A β-sheet surface poses a mixed chemical problem: a binder must cover exposed hydrophobic side chains while accommodating the polar ones beside them. The target here, a DUF2249 domain-containing protein, has strands that set leucine and cysteine among glutamine, histidine and glutamate. The binder is a nanobody. All structures and changes in binding described here come from computation, not measurement.

Target sequence: MADLQLDLRGLAPPEPMERILQWLDAASAGETLLAHLPHTPYPLYDHLRLRRCHWECAEQADGSALLCVQRD

Starting nanobody: QVQLVESGGGVVQTGDSLMLSCTVSGHYFLILSMGWFRQTPRKQREFVAAINSRGTSTIYGNSVKGRFTVSRDNAKNMVYLRMNSLKPEDTAVYFCAVRYFFRRRGTGEKDYKYWGQGTQVTVSS

Computed backbone of the complex, before any changes:
């Protein structure tokens, strides 16, 4: 299984974004990350647009966010 | 980790309706797409239906279109398969499964990451 699951809610900015981008830059095509984040990661999206990936994000009722990123 | 448990199977007669449920545990239900598959002893696992994470898009296998409806309740972390006008050919073990990202062409079992243990549906003549 090529996926990774990270709970990043305890980390202060910019650590969640850095962890996600570090994983993505080392990932092979088809590898997937699931991340639980303290809030919707709006600043991350511009960085994701510059890379070969696609993603989906869902906000939860408590204000946290779930992110799924897959390297193309 | 994602765990899936199917329920609602049983023995019914031709023409009956039945609703299957899938309870999905873990933290990621809201971002996951869901599928239903079925397996008979003599055939490969067959795609039945799929639904995206938001519940706004669905796909059905040709053999069940017009008879089966997939739906989800995101507040309860549950996915459903309503089966109407059941036929003996629908007899199978039914499995729910999850995948990342919804794709209309991705109806193969290889696209699904986590699977339940299955629930038996038997349709008598």

Numbering runs sequentially along each chain, not by an antibody scheme. Residues belong to the nanobody unless assigned to the target.

## Mutant 1

What does Tyr28Phe + Leu30Ala + Tyr100Arg do to the starting design? The model finds it more likely to bind, making it the current lead. In CDR1, Phe28 keeps tyrosine's contacts with target Leu34 and Leu66 and adds target Gln5, Ala35 and His36, perhaps settling better without the hydroxyl. Position 30 stays peripheral. In CDR3, Arg100 gives up tyrosine's packing and its hydrogen bond to target Asp3. No single replacement can take the credit.

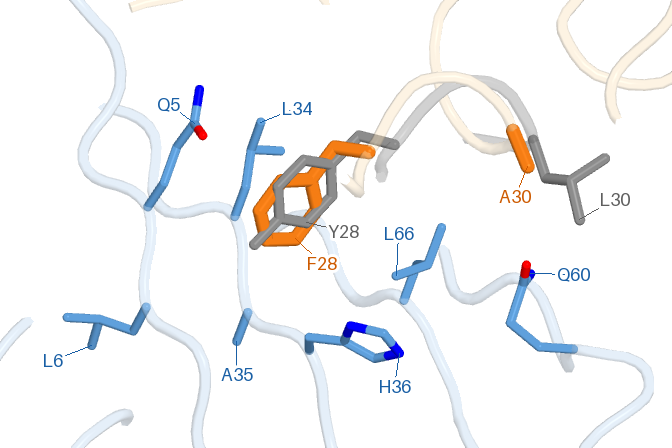
Tyr28Phe + Leu30Ala near target Gln5, Leu34 and Leu66, with old side chains gray, new ones orange and target residues blue. These views use one predicted model apiece and draw its polar contacts as dashes; the text goes by what most predictions agree on, which may be fewer bonds.

## Mutant 2

How does Phe28Asn + Phe102Tyr + Lys113Met fare? Predicted binding becomes far less likely, with no reliable pose. In the current lead, Phe28 covers target Leu34 and Leu66, Phe102 lies against target His54 and Cys68, and Lys113 forms a salt bridge with target Asp3. Losing a ring and a charge may be the cause.

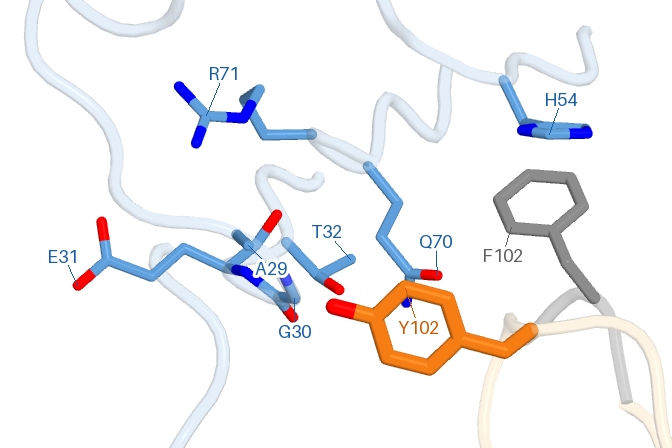
Phe102Tyr, overlaid on the earlier pose, near target Gly30, His54 and Gln70.

## Mutant 3

What follows from Phe28Trp + Ala30Trp + Ile31Leu + Phe101Tyr? The model rates it far less likely to bind and cannot place it with confidence. Positions 28, 30 and 31 all border target Leu66, so two tryptophans could crowd that spot. Phe101, against target Thr32, Leu34 and Cys68, changes too.

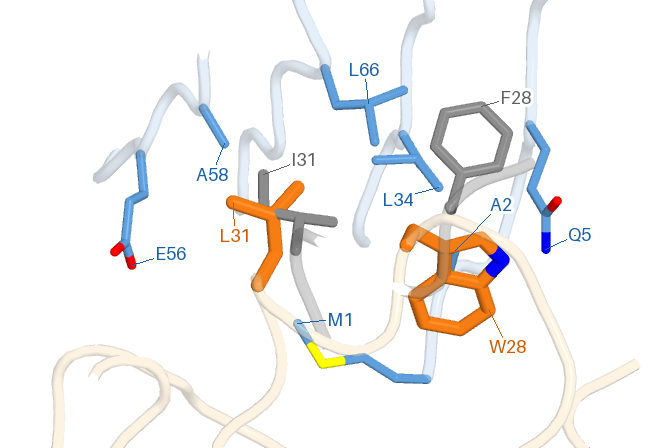
Phe28Trp + Ile31Leu near target Leu34, Glu56 and Leu66.

## Mutant 4

How does Ile31Val + Ser33Ala + Gly108Glu compare? Binding is predicted to be more likely, and all three replacements carry forward. The shorter Val31 stays on the same patch, trading target Leu67 for Cys57. Positions 33 and 108 make no lasting contact before or after. Arg100 and Phe102 gain backbone hydrogen bonds to target Gln70, while Phe101 leaves target Cys68 and meets target Gly30. This resettling of CDR3 may explain the gain.

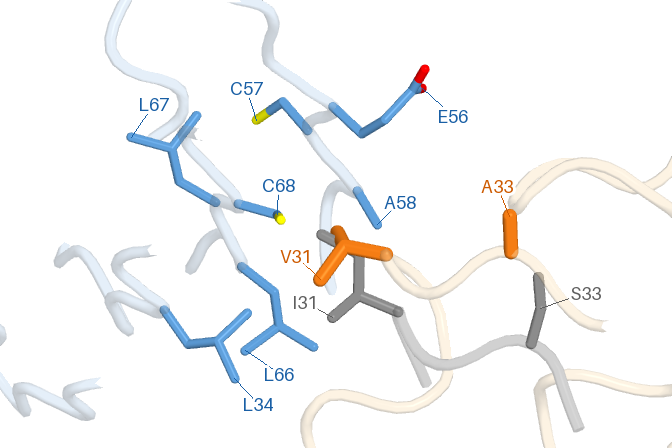
Ile31Val + Ser33Ala with target Glu56, Cys57 and Leu66.

## Mutant 5

What about Arg54Asn + Glu109Pro + Lys110Glu + Tyr114Asp? This mutant is more likely to bind, by the model, and becomes the current lead. Arg54 only grazed target Glu56, and Tyr114 the target's N-terminus; none of the new residues makes a stable contact. The benefit may be indirect, since Val31 regains target Leu67 and Ser53, in CDR2, now rests against target Glu56.

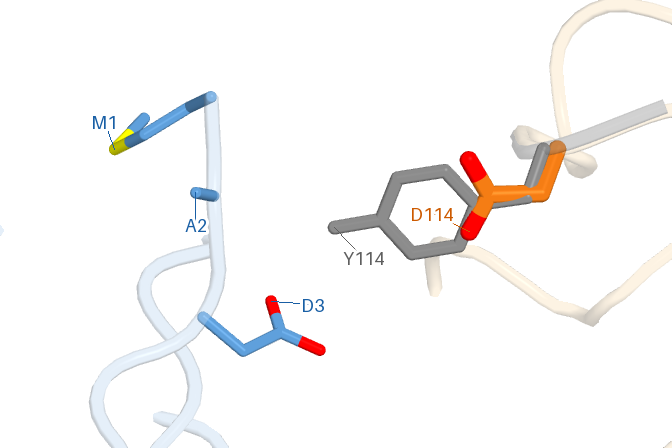
Tyr114Asp with target Met1, Ala2 and Asp3.

## Mutant 6

Where does Val31Gly + Leu32Phe + Ser53Gly take the design? Its computed chance of binding falls sharply, and no dependable pose emerges. The glycines remove Val31's packing around target Ala58 and Leu66 and Ser53's hydrogen bond to target Glu56, and may loosen both loops. Leu32 only brushed target Leu34.

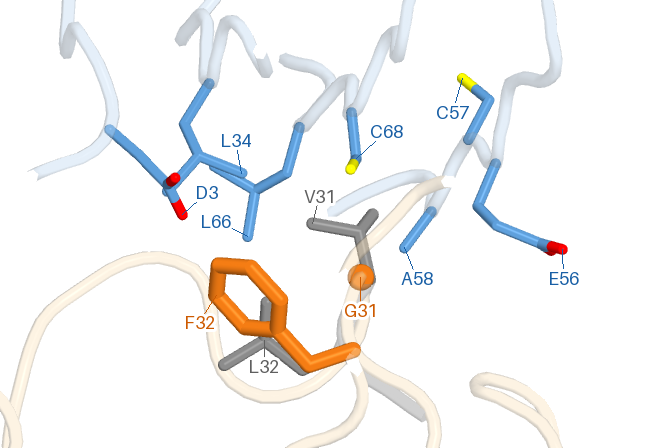
Val31Gly + Leu32Phe, overlaid on the earlier pose, near target Leu34, Glu56 and Leu66.

## Mutant 7

What is the effect of Arg100Phe + Glu110Lys + Asp114Tyr? The model judges binding less likely. Phe100 lies against target Asp3, Thr32, Leu34 and Cys68, but lacks Arg100's backbone hydrogen bond to target Gln70. Lys110 stays clear, and Tyr114 skims target Asp3. The pose shifts and Val31 and Ser53 lose some packing, suggesting that the new contacts come at the expense of established ones.

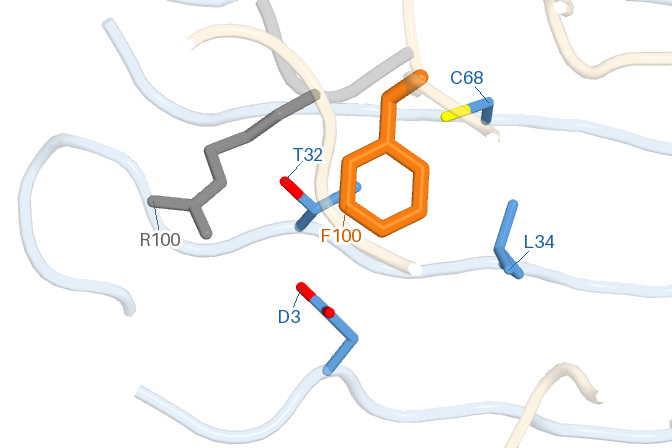
Arg100Phe near target Asp3, Leu34 and Cys68, with the old binder overlaid on the new pose.

## Mutant 8

How does Ala30Ser + Arg100Phe + Phe102Arg + Arg103Gly turn out? It is predicted to be much less likely to bind. Arg102 only grazes target Gln70, where phenylalanine covered target His54, Cys68 and Gln70, and Gly103 loses target Asp72. The pose moves, and the backbone hydrogen bonds to target Gln70 disappear. Ser30 remains marginal, and Phe100's new packing apparently cannot compensate.

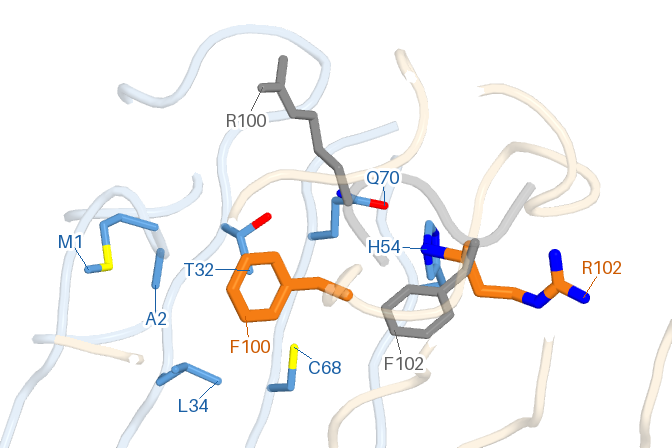
Arg100Phe + Phe102Arg near target His54, Cys68 and Gln70, with the old binder overlaid on the new pose.

## Mutant 9

What happens with Phe28Leu + Arg100Leu + Phe102Ile? Binding looks far less likely to the model, which finds no convincing pose. The new side chains are hydrophobic, but branched chains may not reproduce the broad contact of Phe28's ring with target Leu34 and Leu66, or of Phe102's with target His54 and Cys68.

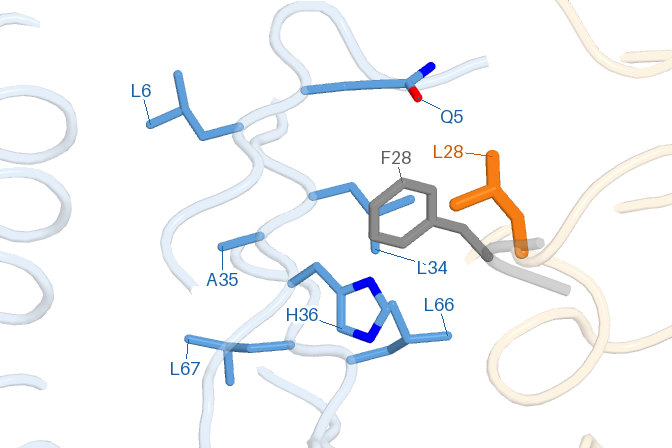
Phe28Leu near target Gln5, Leu34 and Leu66.

## Mutant 10

And Ser53Gly + Arg100Leu + Phe102Ile? The predicted likelihood of binding drops steeply. Gly53 loses the hydrogen bond to target Glu56, and Ile102 keeps none of phenylalanine's contacts. Leu100 reaches target Met1, Ala2, Thr32 and Cys68, seemingly a poor exchange for the lost backbone bonding to target Gln70.

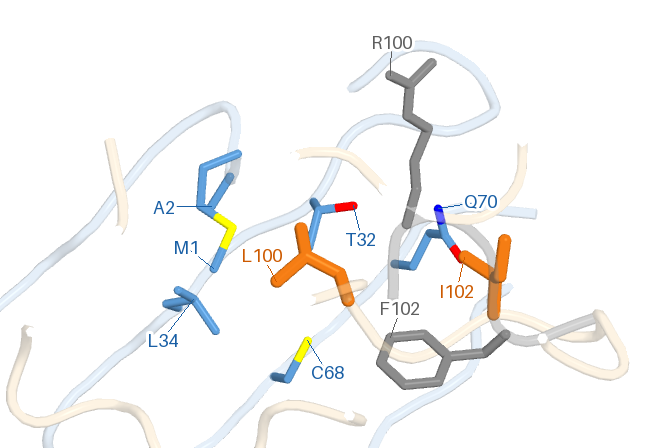
Arg100Leu + Phe102Ile near target Thr32, Cys68 and Gln70, with the old binder overlaid on the new pose.

## Mutant 11

What comes of Phe28Tyr + Val31Phe + Ser53Gly + Lys113Ile? By the model, it is far less likely to bind, and its pose is uncertain. The side chains that bonded to target Glu56 and Asp3 are gone, while CDR1 gains bulk beside target Leu66. Either could contribute.

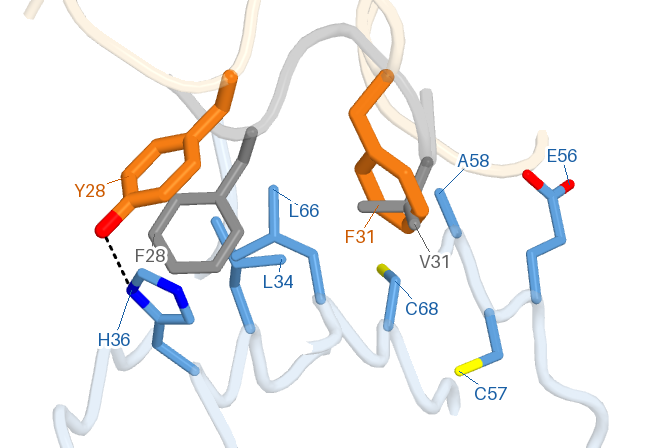
Phe28Tyr + Val31Phe near target Leu34, Glu56 and Leu66.

## Mutant 12

How does the design respond to Val31His + Phe101His + Arg103Val? Modelled binding becomes much less likely, without a trustworthy pose. A polar ring may suit valine's largely hydrophobic site around target Ala58 and Leu66 poorly. However, the residues touching target Gly30 and Asp72, Phe101 and Arg103, also change.

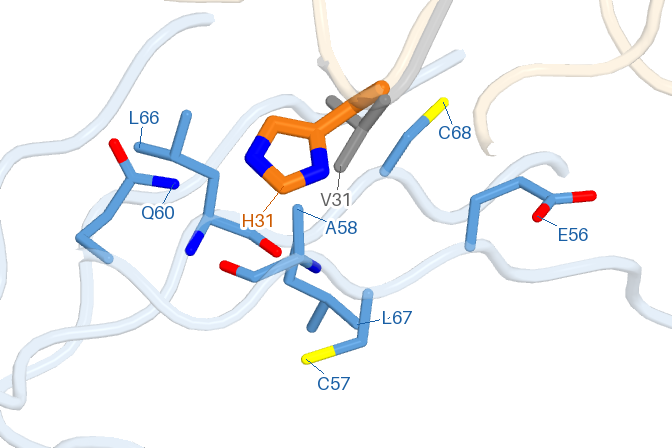
Val31His, overlaid on the earlier pose, near target Glu56, Ala58 and Leu66.

## Mutant 13

What does Ala30Leu + Met34Leu + Arg103Gly + Asp114Tyr bring? The model considers it far less likely to bind. Leu30 gains packing against target Leu66, Tyr114 hydrogen-bonds to target Asp3, and nanobody position 34 stays out of contact. Meanwhile, positions 31, 101 and 103 lose target Leu67, Gly30 and Asp72, respectively. This mixed balance does not explain so large a drop.

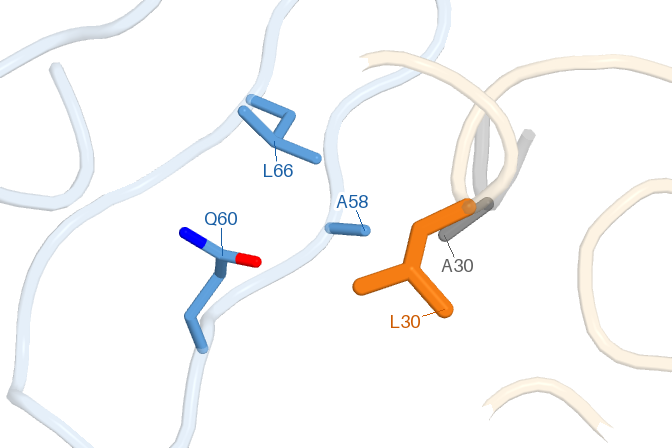
Ala30Leu near target Ala58, Gln60 and Leu66.

## Mutant 14

Where does His27Leu + Val31Phe + Phe102Lys stand? It falls far below the current lead in predicted likelihood of binding. Leu27 gains packing against target Leu66, but Phe31 loses target Cys57 and Ala58, and Lys102 merely brushes the surface. The pose shifts and the hydrogen bonds to target Glu56 and Gln70 vanish, perhaps because the larger residue at 31 and the missing ring at 102 unseat the loops.

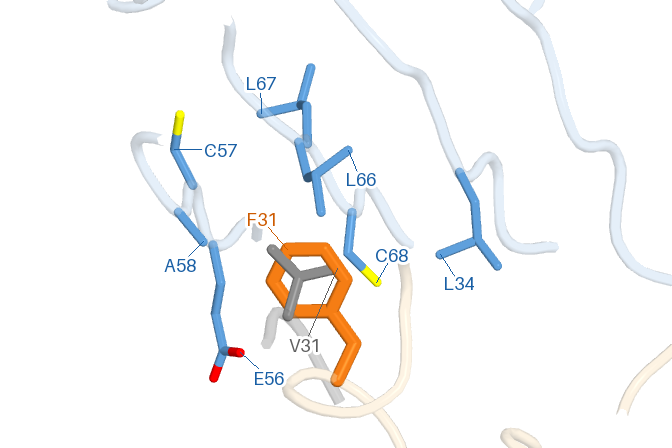
Val31Phe near target Glu56, Ala58 and Cys68.

## Mutant 15

What results from Ala30Ser + Arg103Gly + Asp111Glu? Binding is less likely, according to the model. Ser30 stays peripheral and position 111 out of contact. Gly103 loses target Asp72 and Val31 loses target Leu67, which may account for the decline.

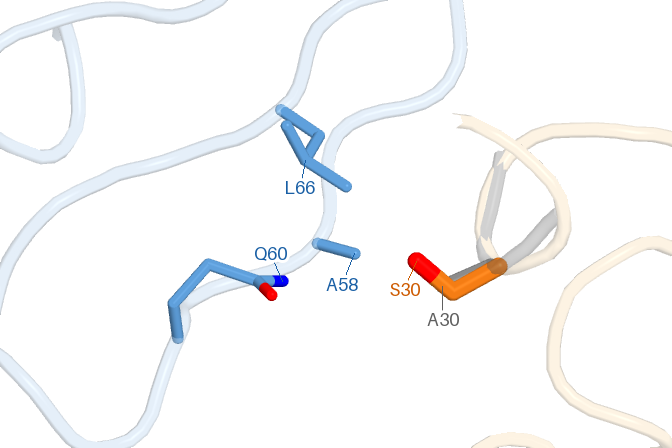
Ala30Ser near target Ala58, Gln60 and Leu66.

## Mutant 16

How does Arg100Lys + Phe101Tyr + Arg103Ser perform? The model makes it less likely to bind. Where Phe101 touched target Gly30, Tyr101 hydrogen-bonds to target Asp3 and covers target Thr32, Leu34 and Cys68. The losses seem to weigh more: position 100 releases target Gln70, position 103 target Asp72, and Val31 target Glu56, Cys57 and Ala58.

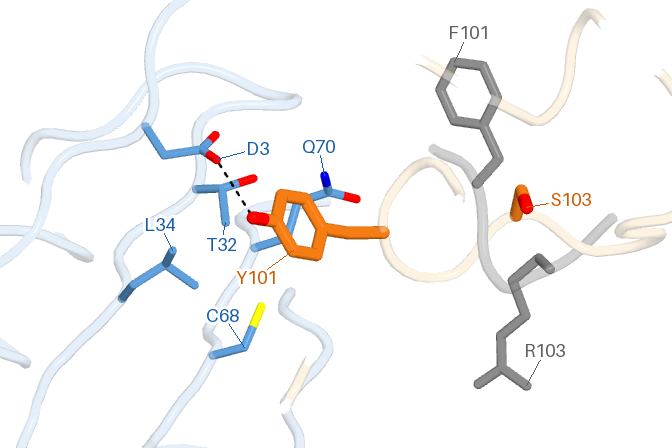
Phe101Tyr + Arg103Ser near target Asp3, Leu34 and Gln70, with the old binder overlaid on the new pose.

## What this target wants

The best design is mutant 5, predicted to be far more likely to bind than the start. It carries Tyr28Phe + Leu30Ala + Ile31Val + Ser33Ala + Arg54Asn + Tyr100Arg + Gly108Glu + Glu109Pro + Lys110Glu + Tyr114Asp.

Final nanobody: QVQLVESGGGVVQTGDSLMLSCTVSGHFFAVLAMGWFRQTPRKQREFVAAINSNGTSTIYGNSVKGRFTVSRDNAKNMVYLRMNSLKPEDTAVYFCAVRRFFRRRGTEPEDYKDWGQGTQVTVSS

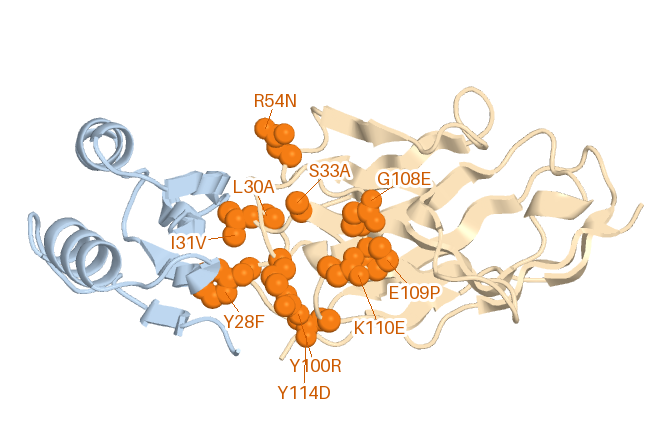
The final complex, target pale blue and binder pale orange, with side chains that differ from the start as orange spheres.

Every mutant combines replacements, so preferences at single positions are inferences. The predictions favor a hydrophobic center: Phe28 over target Leu34 and Leu66, a compact β-branched Val31 against target Ala58, Leu66 and Cys68, and Phe102 against target His54, Cys68 and Gln70. Around it, they favor Ser53's hydroxyl at target Glu56, Lys113's positive charge at target Asp3, Phe101 beside target Gly30, Arg103 beside target Asp72, and backbone hydrogen bonds from positions 100 and 102 to target Gln70.

They disfavor mutants that replace Phe28 or Phe102, put glycine or a ring at 31, or shorten Ser53 or Arg103. Avoid adding contacts at 100, 101 or 114 at the cost of those already holding the nanobody against the strands.